The target was an ImmA/IrrE family metallo-endopeptidase from Coprobacillaceae.

Target sequence: MIDHIVKARSMMDIREIVNTIKKHCGFYDRLQFPIMFFWEQIIPTIFHDYRFLYVEDDELNGVEAYTDHNLKIVKVKTSVYLKALEGSSKDLFTIAHEIGHLFLHDGEALVFARTNERFPAYKSAEWQANYFAAEMLMGSHLVIDMSIDEIVNACNVSKKAAKIQLEHAISEREKGRL

Starting minibinder sequence: MERISLEGAENFFNLIVLYYKDLDEEEREKGREEAERIIEKLREKADGDDDEVTIEDFREGLEELVEELREL

Backbone model:
Amino acid sequence: MIDHIVKARSMMDIREIVNTIKKHCGFYDRLQFPIMFFWEQIIPTIFHDYRFLYVEDDELNGVEAYTDHNLKIVKVKTSVYLKALEGSSKDLFTIAHEIGHLFLHDGEALVFARTNERFPAYKSAEWQANYFAAEMLMGSHLVIDMSIDEIVNACNVSKKAAKIQLEHAISEREKGRL
Amino acid sequence: MERISLEGAENFFNLIVLYYKDLDEEEREKGREEAERIIEKLREKADGDDDEVTIEDFREGLEELVEELREL
């Protein structure tokens, strides 16, 4: 995955964006967010200047989805979309990740990161989109008092994603930001 | 998702008006007024204790909202 250097955003910054979306949708206090409904019905309406294309797997070698903010094109593997509809946690996370790019990086000047270049996570487009996806699927304020297995079952996410998000939520609470 | 509450539908319409690009504040206010009008039309189709409509009815309302926003 090619990464980009973007405007710095902390976990708190991204969480406030996700919370704003969820509060407007009435899902702030819900463990499950209707990601596929949001993706199918709401996202194309908000981002109406974008073209959303489902493509064969070999058209996106090495990536599951791709967003070009200059051309205003989003491409998603048909297999990712169909598996997400069937409830695949991996593919639901992929969809949520692309939603993150749309909300966070649309209209932003992006700087391509060089291969092996190190830079802070809070300037990484991919890190930001991953945290956005995690927060959309696993609201920090809801999951902080849950076990990993409870999060996996309630939010339909992988154990790895649940563990990472729970660790983030605990850290944010310890720092007084949650 | 086969059905959505009117409250949920209104919430999503308001989110769309909030984020719909290239509108000034006067145009967003008109968008909010159109969203309210369309929700009132959907209310006549709502059924059950939770005031729910089908996703098909929601889509029809959404298409109408988008048409009105494009005309702003």

All structures and binding effects described here were computed, not measured.

## Variant 1: Tyr19Asp/Arg59Glu

With Tyr19Asp/Arg59Glu, predicted affinity fell sharply. In the starting design, the first reference, Tyr19 in binder helix 1 lay against target Ile46 and Phe103, while Arg59 in helix 3 hydrogen-bonded to target Gln41. The variant could not be placed reliably on the target. A carboxylate probably suited the nonpolar site poorly, but either replacement could have been responsible.

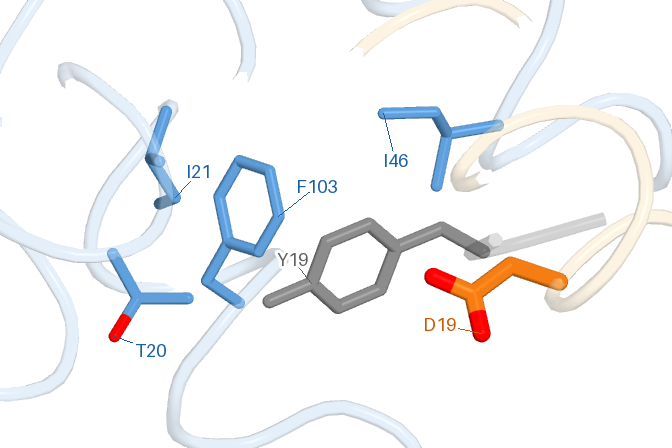
Tyr19Asp near target Ile21, Ile46 and Phe103, with the old side chain gray, the new one orange and target residues blue. Dashes in these pictures mark polar contacts in a single prediction; the text follows the consensus of the predictions, so the two can differ.

## Variant 2: Tyr19Arg

Tyr19Arg greatly underperformed the reference in silico. This single replacement of the ring touching target Ile46 and Phe103 was enough to leave the binding mode uncertain. Together with the aspartate variant, it suggested that this greasy patch disfavored charge of either sign.

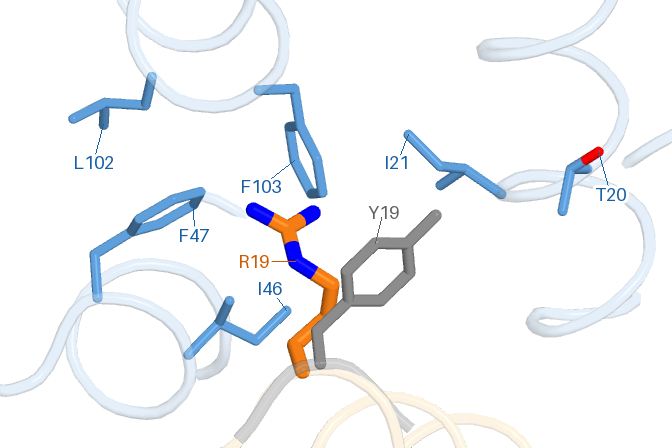
Tyr19Arg, overlaid on the earlier design's pose, near target Ile21, Ile46 and Phe103.

## Variant 3: Leu69Ile

Predicted affinity increased with Leu69Ile, and this variant became the reference. Position 69, late in binder helix 3, made no persistent contact with the target as either leucine or isoleucine. The contacts therefore did not explain the gain.

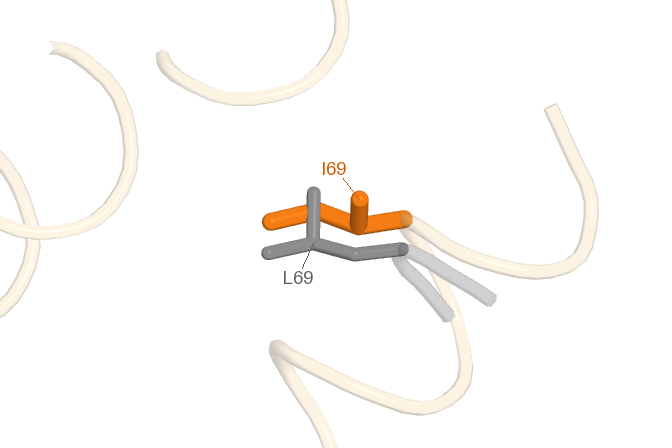
Leu69Ile, with no target residue close enough to be drawn.

## Variant 4: Asn11Ile/Phe12Ile

Asn11Ile/Phe12Ile left predicted affinity essentially unchanged, and the reference was retained. In binder helix 1, Ile11 touched target Cys25 as the asparagine had. Phe12 had reached target Cys25, Phe27, Phe37, Phe38 and Ile42, whereas Ile12 reached only Phe37.

Neighboring contacts shifted too. Binder Leu15 traded target Ile21 and Phe38 for Ile42, binder Met1 left target Phe37, and binder Tyr19 gained packing and a hydrogen bond with target His24. The new contacts, or the more hydrophobic residue 11, may have offset the loss of the ring.

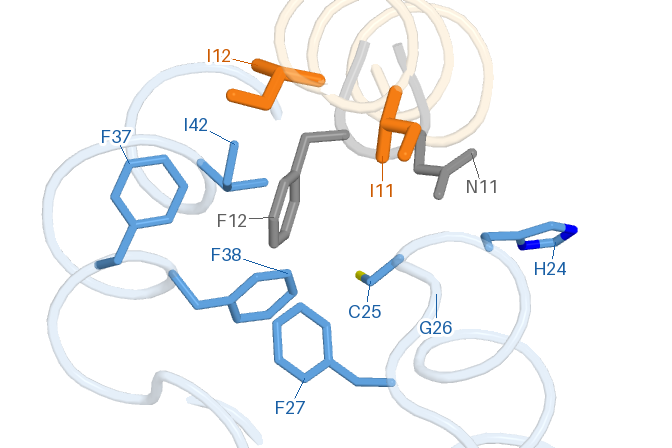
Asn11Ile/Phe12Ile beside target Cys25, Phe27, Phe37, Phe38 and Ile42.

## Variant 5: Tyr20Ile

Tyr20Ile performed about as well as the reference in silico and was not adopted. Tyr20, in the binder loop after helix 1, had rested on target His48. Isoleucine only grazed target Thr45, Ile46 and His48, and binder Lys21 stopped packing against target Asp49. The tyrosine's contact thus appeared to contribute little.

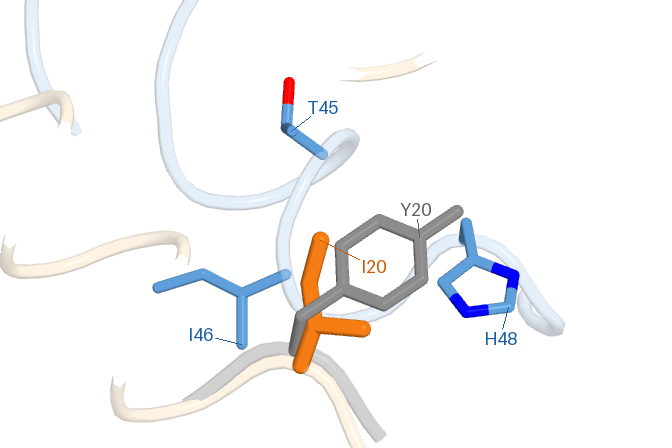
Tyr20Ile near target Thr45, Ile46 and His48.

## Variant 6: Gly8Glu/Tyr19Met

Gly8Glu/Tyr19Met was expected to enhance affinity greatly and became the new reference. Gly8, in binder helix 1, had made no lasting target contact. Glutamate reached a target loop, lying against Phe27 and forming a salt bridge with Arg30. Met19 kept the tyrosine's contacts with target Ile46 and Phe103, though not Ile21, and binder Met1 gained target Pro34.

The charge pair was a plausible source of the gain, as was a flexible, uncharged side chain on the nonpolar patch. Neither replacement was tested alone, so their contributions could not be separated.

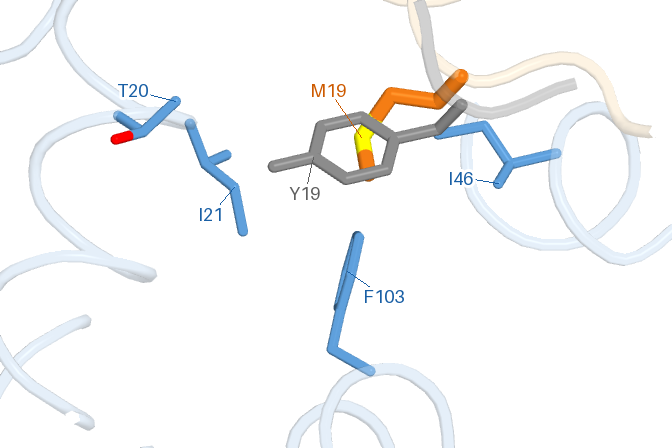
Tyr19Met near target Ile21, Ile46 and Phe103.

## Variant 7: Phe12Val

Phe12Val caused a large decrease in predicted affinity. Of the target residues surrounding the ring (Cys25, Phe27, Phe37, Phe38 and Ile42), valine touched only Ile42. Binder Phe58 also lost target Ile42, while binder Leu15 gained target His24. Valine probably left the site underfilled. The slightly larger isoleucine had been tolerated, but only alongside Asn11Ile and in an earlier reference.

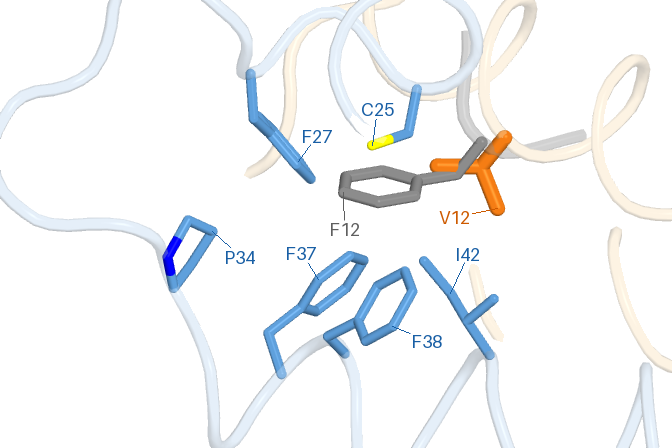
Phe12Val among target Cys25, Phe27, Phe37, Phe38 and Ile42.

## Variant 8: Phe12Tyr

Predicted affinity dropped steeply with Phe12Tyr. Tyrosine kept target Cys25, Phe37 and Ile42 but lost Phe27 and Phe38. Binder Glu8 lost both target Phe27 and its salt bridge to Arg30, and binder Met1 left target Pro34, although binder Leu15 and Arg59 gained packing on target His24 and Gln41, respectively. The added hydroxyl probably fitted this nonpolar site poorly and disturbed its neighbors.

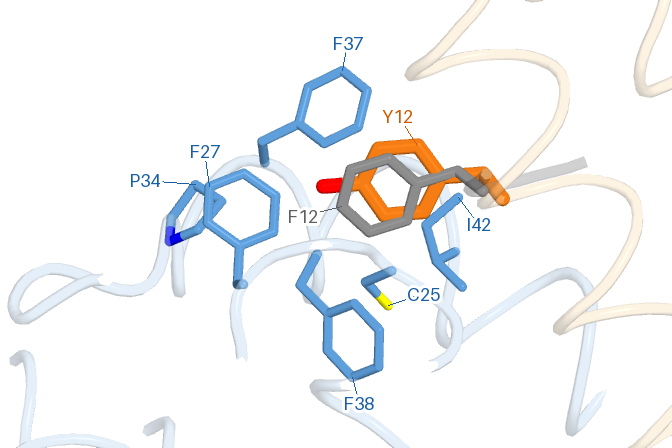
Phe12Tyr among target Cys25, Phe27, Phe37, Phe38 and Ile42.

## Variant 9: Phe58Met

Phe58Met was expected to reduce affinity substantially. From binder helix 3, Phe58 had bridged Phe37 and Ile42 on a target helix. Methionine retained only Phe37. Although hydrophobic, its slender chain apparently could not cover the same surface as a flat ring.

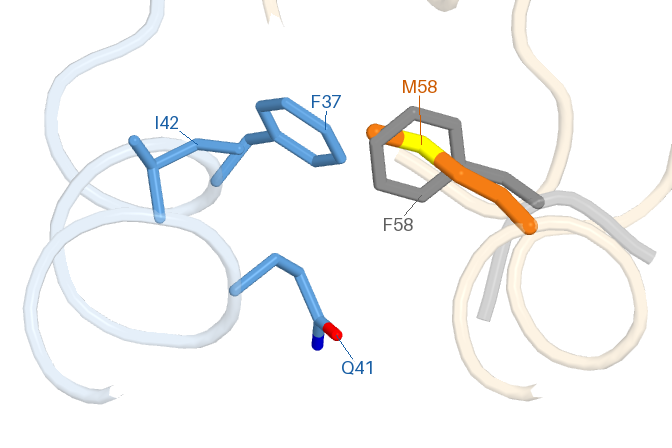
Phe58Met facing target Phe37, Gln41 and Ile42.

## Variant 10: Phe12Glu

With Phe12Glu, predicted affinity decreased drastically. No dependable model of the complex emerged, so new contacts could not be assigned. Occupying the ring's place among target Cys25, Phe27, Phe37, Phe38 and Ile42 would have meant stripping water from a carboxylate with no countercharge among those residues, a likely reason for the loss.

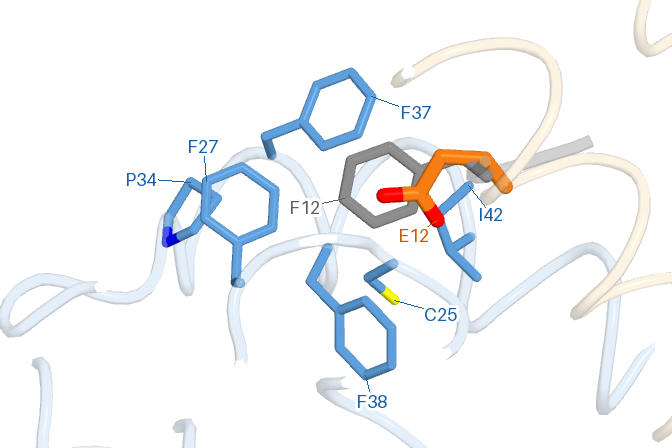
Phe12Glu with target Cys25, Phe27, Phe37, Phe38 and Ile42.

## Variant 11: Phe58Leu

Phe58Leu underperformed in silico by a wide margin. Like methionine, leucine held on to target Phe37 but lost Ile42. New contacts of binder Leu15 with target Ile46, and of binder Val66 with target Thr45, did not compensate. Hydrophobicity alone again seemed insufficient at position 58.

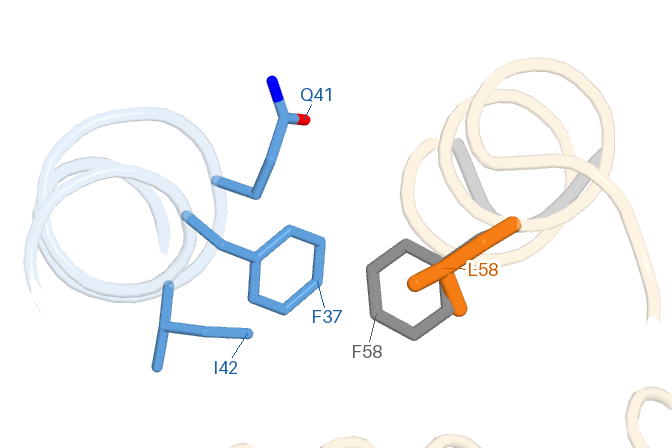
Phe58Leu facing target Phe37, Gln41 and Ile42.

## Variant 12: Glu8Arg/Leu62Met

Predicted affinity fell markedly with Glu8Arg/Leu62Met. Arg8 still lay against target Phe27, but it put a positive charge beside target Arg30 where the salt bridge had been. In binder helix 3, Met62 settled against target Gln41 and Thr45, which leucine had only brushed, and binder Leu15 gained target His24. Charge repulsion was the likelier cause, although the paired replacements left this unproven.

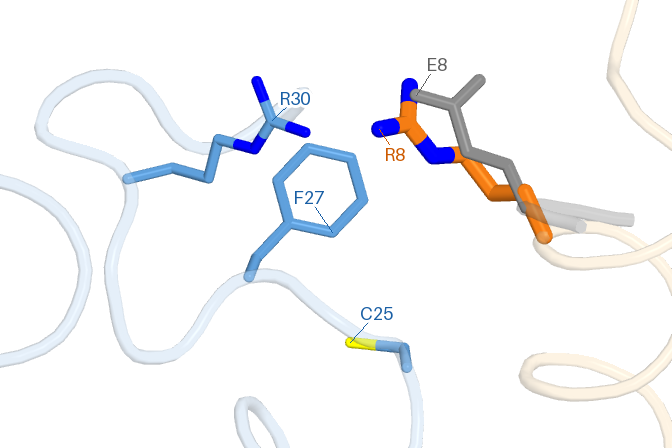
Glu8Arg near target Cys25, Phe27 and Arg30.

## Variant 13: Phe12Val/Arg59Ile

For Phe12Val/Arg59Ile, predicted affinity was far below that of the reference. Val12 again touched only target Ile42, and Ile59 exchanged the arginine's hydrogen bond to target Gln41 for simple packing. Binder Ile4 lost target Phe37 and binder Phe58 lost target Ile42, while binder Leu15 and Leu62 gained target His24 and Gln41, respectively. Because Phe12Val alone had caused a large decrease, the value of the hydrogen bond remained unknown.

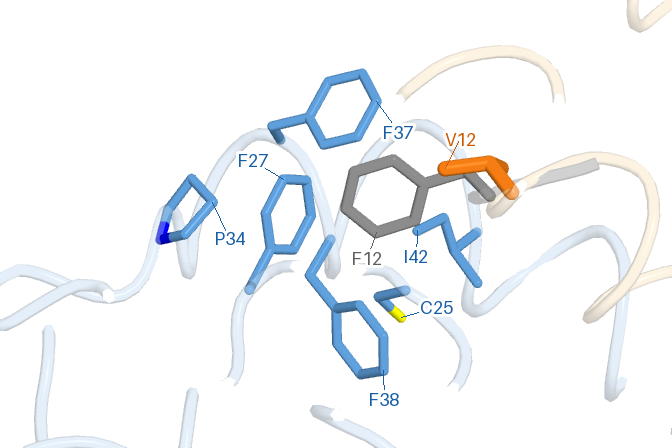
Phe12Val among target Cys25, Phe27, Phe37, Phe38 and Ile42.

## Variant 14: Glu8Pro

Glu8Pro was expected to reduce affinity severely. Proline kept neither the packing on target Phe27 nor the salt bridge with Arg30, and binder Met1 lost target Pro34. This supported a role for the glutamate, although proline, with its constrained backbone and missing amide hydrogen, might also have distorted helix 1.

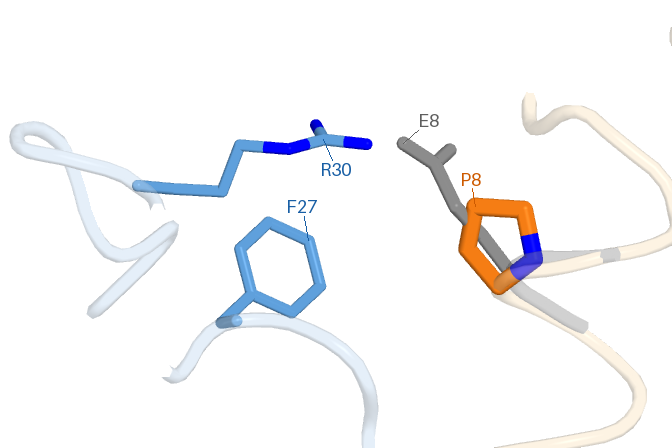
Glu8Pro near target Phe27 and Arg30.

## Variant 15: Phe58Ala

Phe58Ala brought a steep fall in predicted affinity. Alanine's methyl group made no sustained contact with the target, giving up both Phe37 and Ile42. All three replacements at binder position 58 had now lost target Ile42, suggesting that the ring mattered because it spanned both residues.

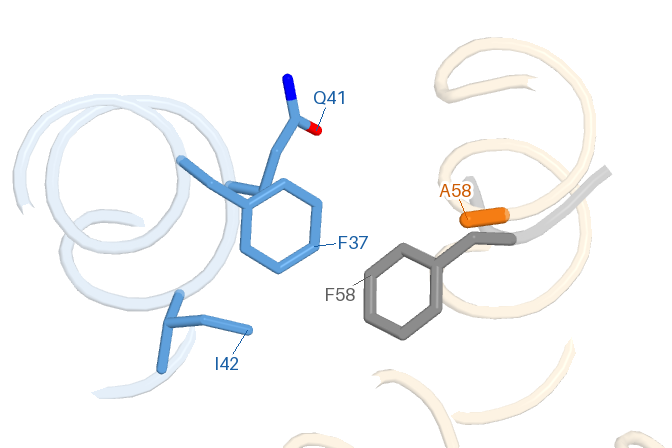
Phe58Ala facing target Phe37, Gln41 and Ile42.

## Variant 16: Leu15Phe

Predicted affinity rose with Leu15Phe, and the replacement was kept. In the reference, Leu15 of binder helix 1 had packed only against target Phe38. Phenylalanine kept that contact and added target Ile21, His24, Cys25, Ile42, Ile46 and Phe103, while binder Leu62 settled against target Gln41. The larger ring apparently filled a mostly hydrophobic hollow between target helices that leucine had only partly occupied.

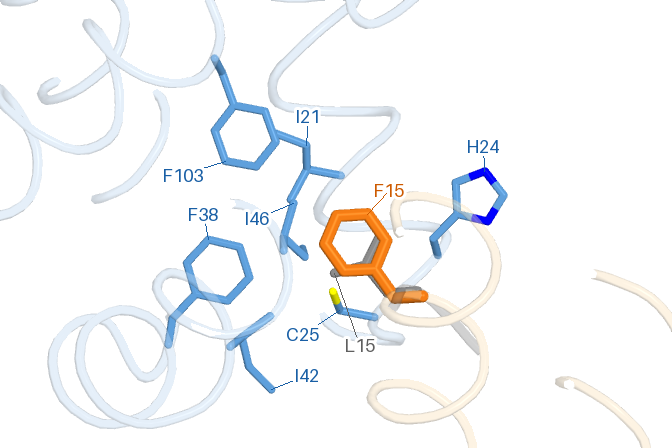
Leu15Phe among target Ile21, His24, Cys25, Phe38, Ile42, Ile46 and Phe103.

## The resulting design

The best design carried Gly8Glu/Leu15Phe/Tyr19Met/Leu69Ile. It far outperformed the starting design in silico, and its interface was modelled with confidence.

Final sequence: MERISLEEAENFFNFIVLMYKDLDEEEREKGREEAERIIEKLREKADGDDDEVTIEDFREGLEELVEEIREL

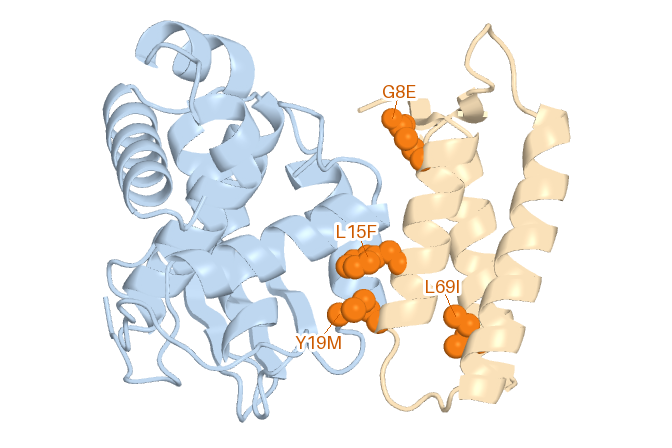
The whole final complex, with the target pale blue, the binder pale orange and side chains that differ from the start as orange spheres.

The predictions favored a hydrophobic core built on three binder phenylalanines: Phe12 among target Cys25, Phe27, Phe37, Phe38 and Ile42; Phe15 in the hollow lined by Ile21, Phe38, Ile46 and Phe103; and Phe58 across Phe37 and Ile42. Binder position 19 suited an uncharged, largely nonpolar side chain, with methionine finally reaching target Ile46, Phe103, Val111 and Phe112. At the edge, the predictions favored glutamate at binder position 8, opposite target Arg30.

Binder position 20 tolerated isoleucine, and Ile69 was preferred for reasons the contacts did not reveal. The final model also showed binder Arg59 hydrogen-bonded to target Gln41 and binder Lys21 paired with target Asp49 and Asp106, but neither was tested in isolation.

The predictions argued against charge at binder positions 12 and 19, valine or tyrosine at 12, smaller aliphatic side chains or methionine at 58, and proline or, less certainly, a positive charge at 8.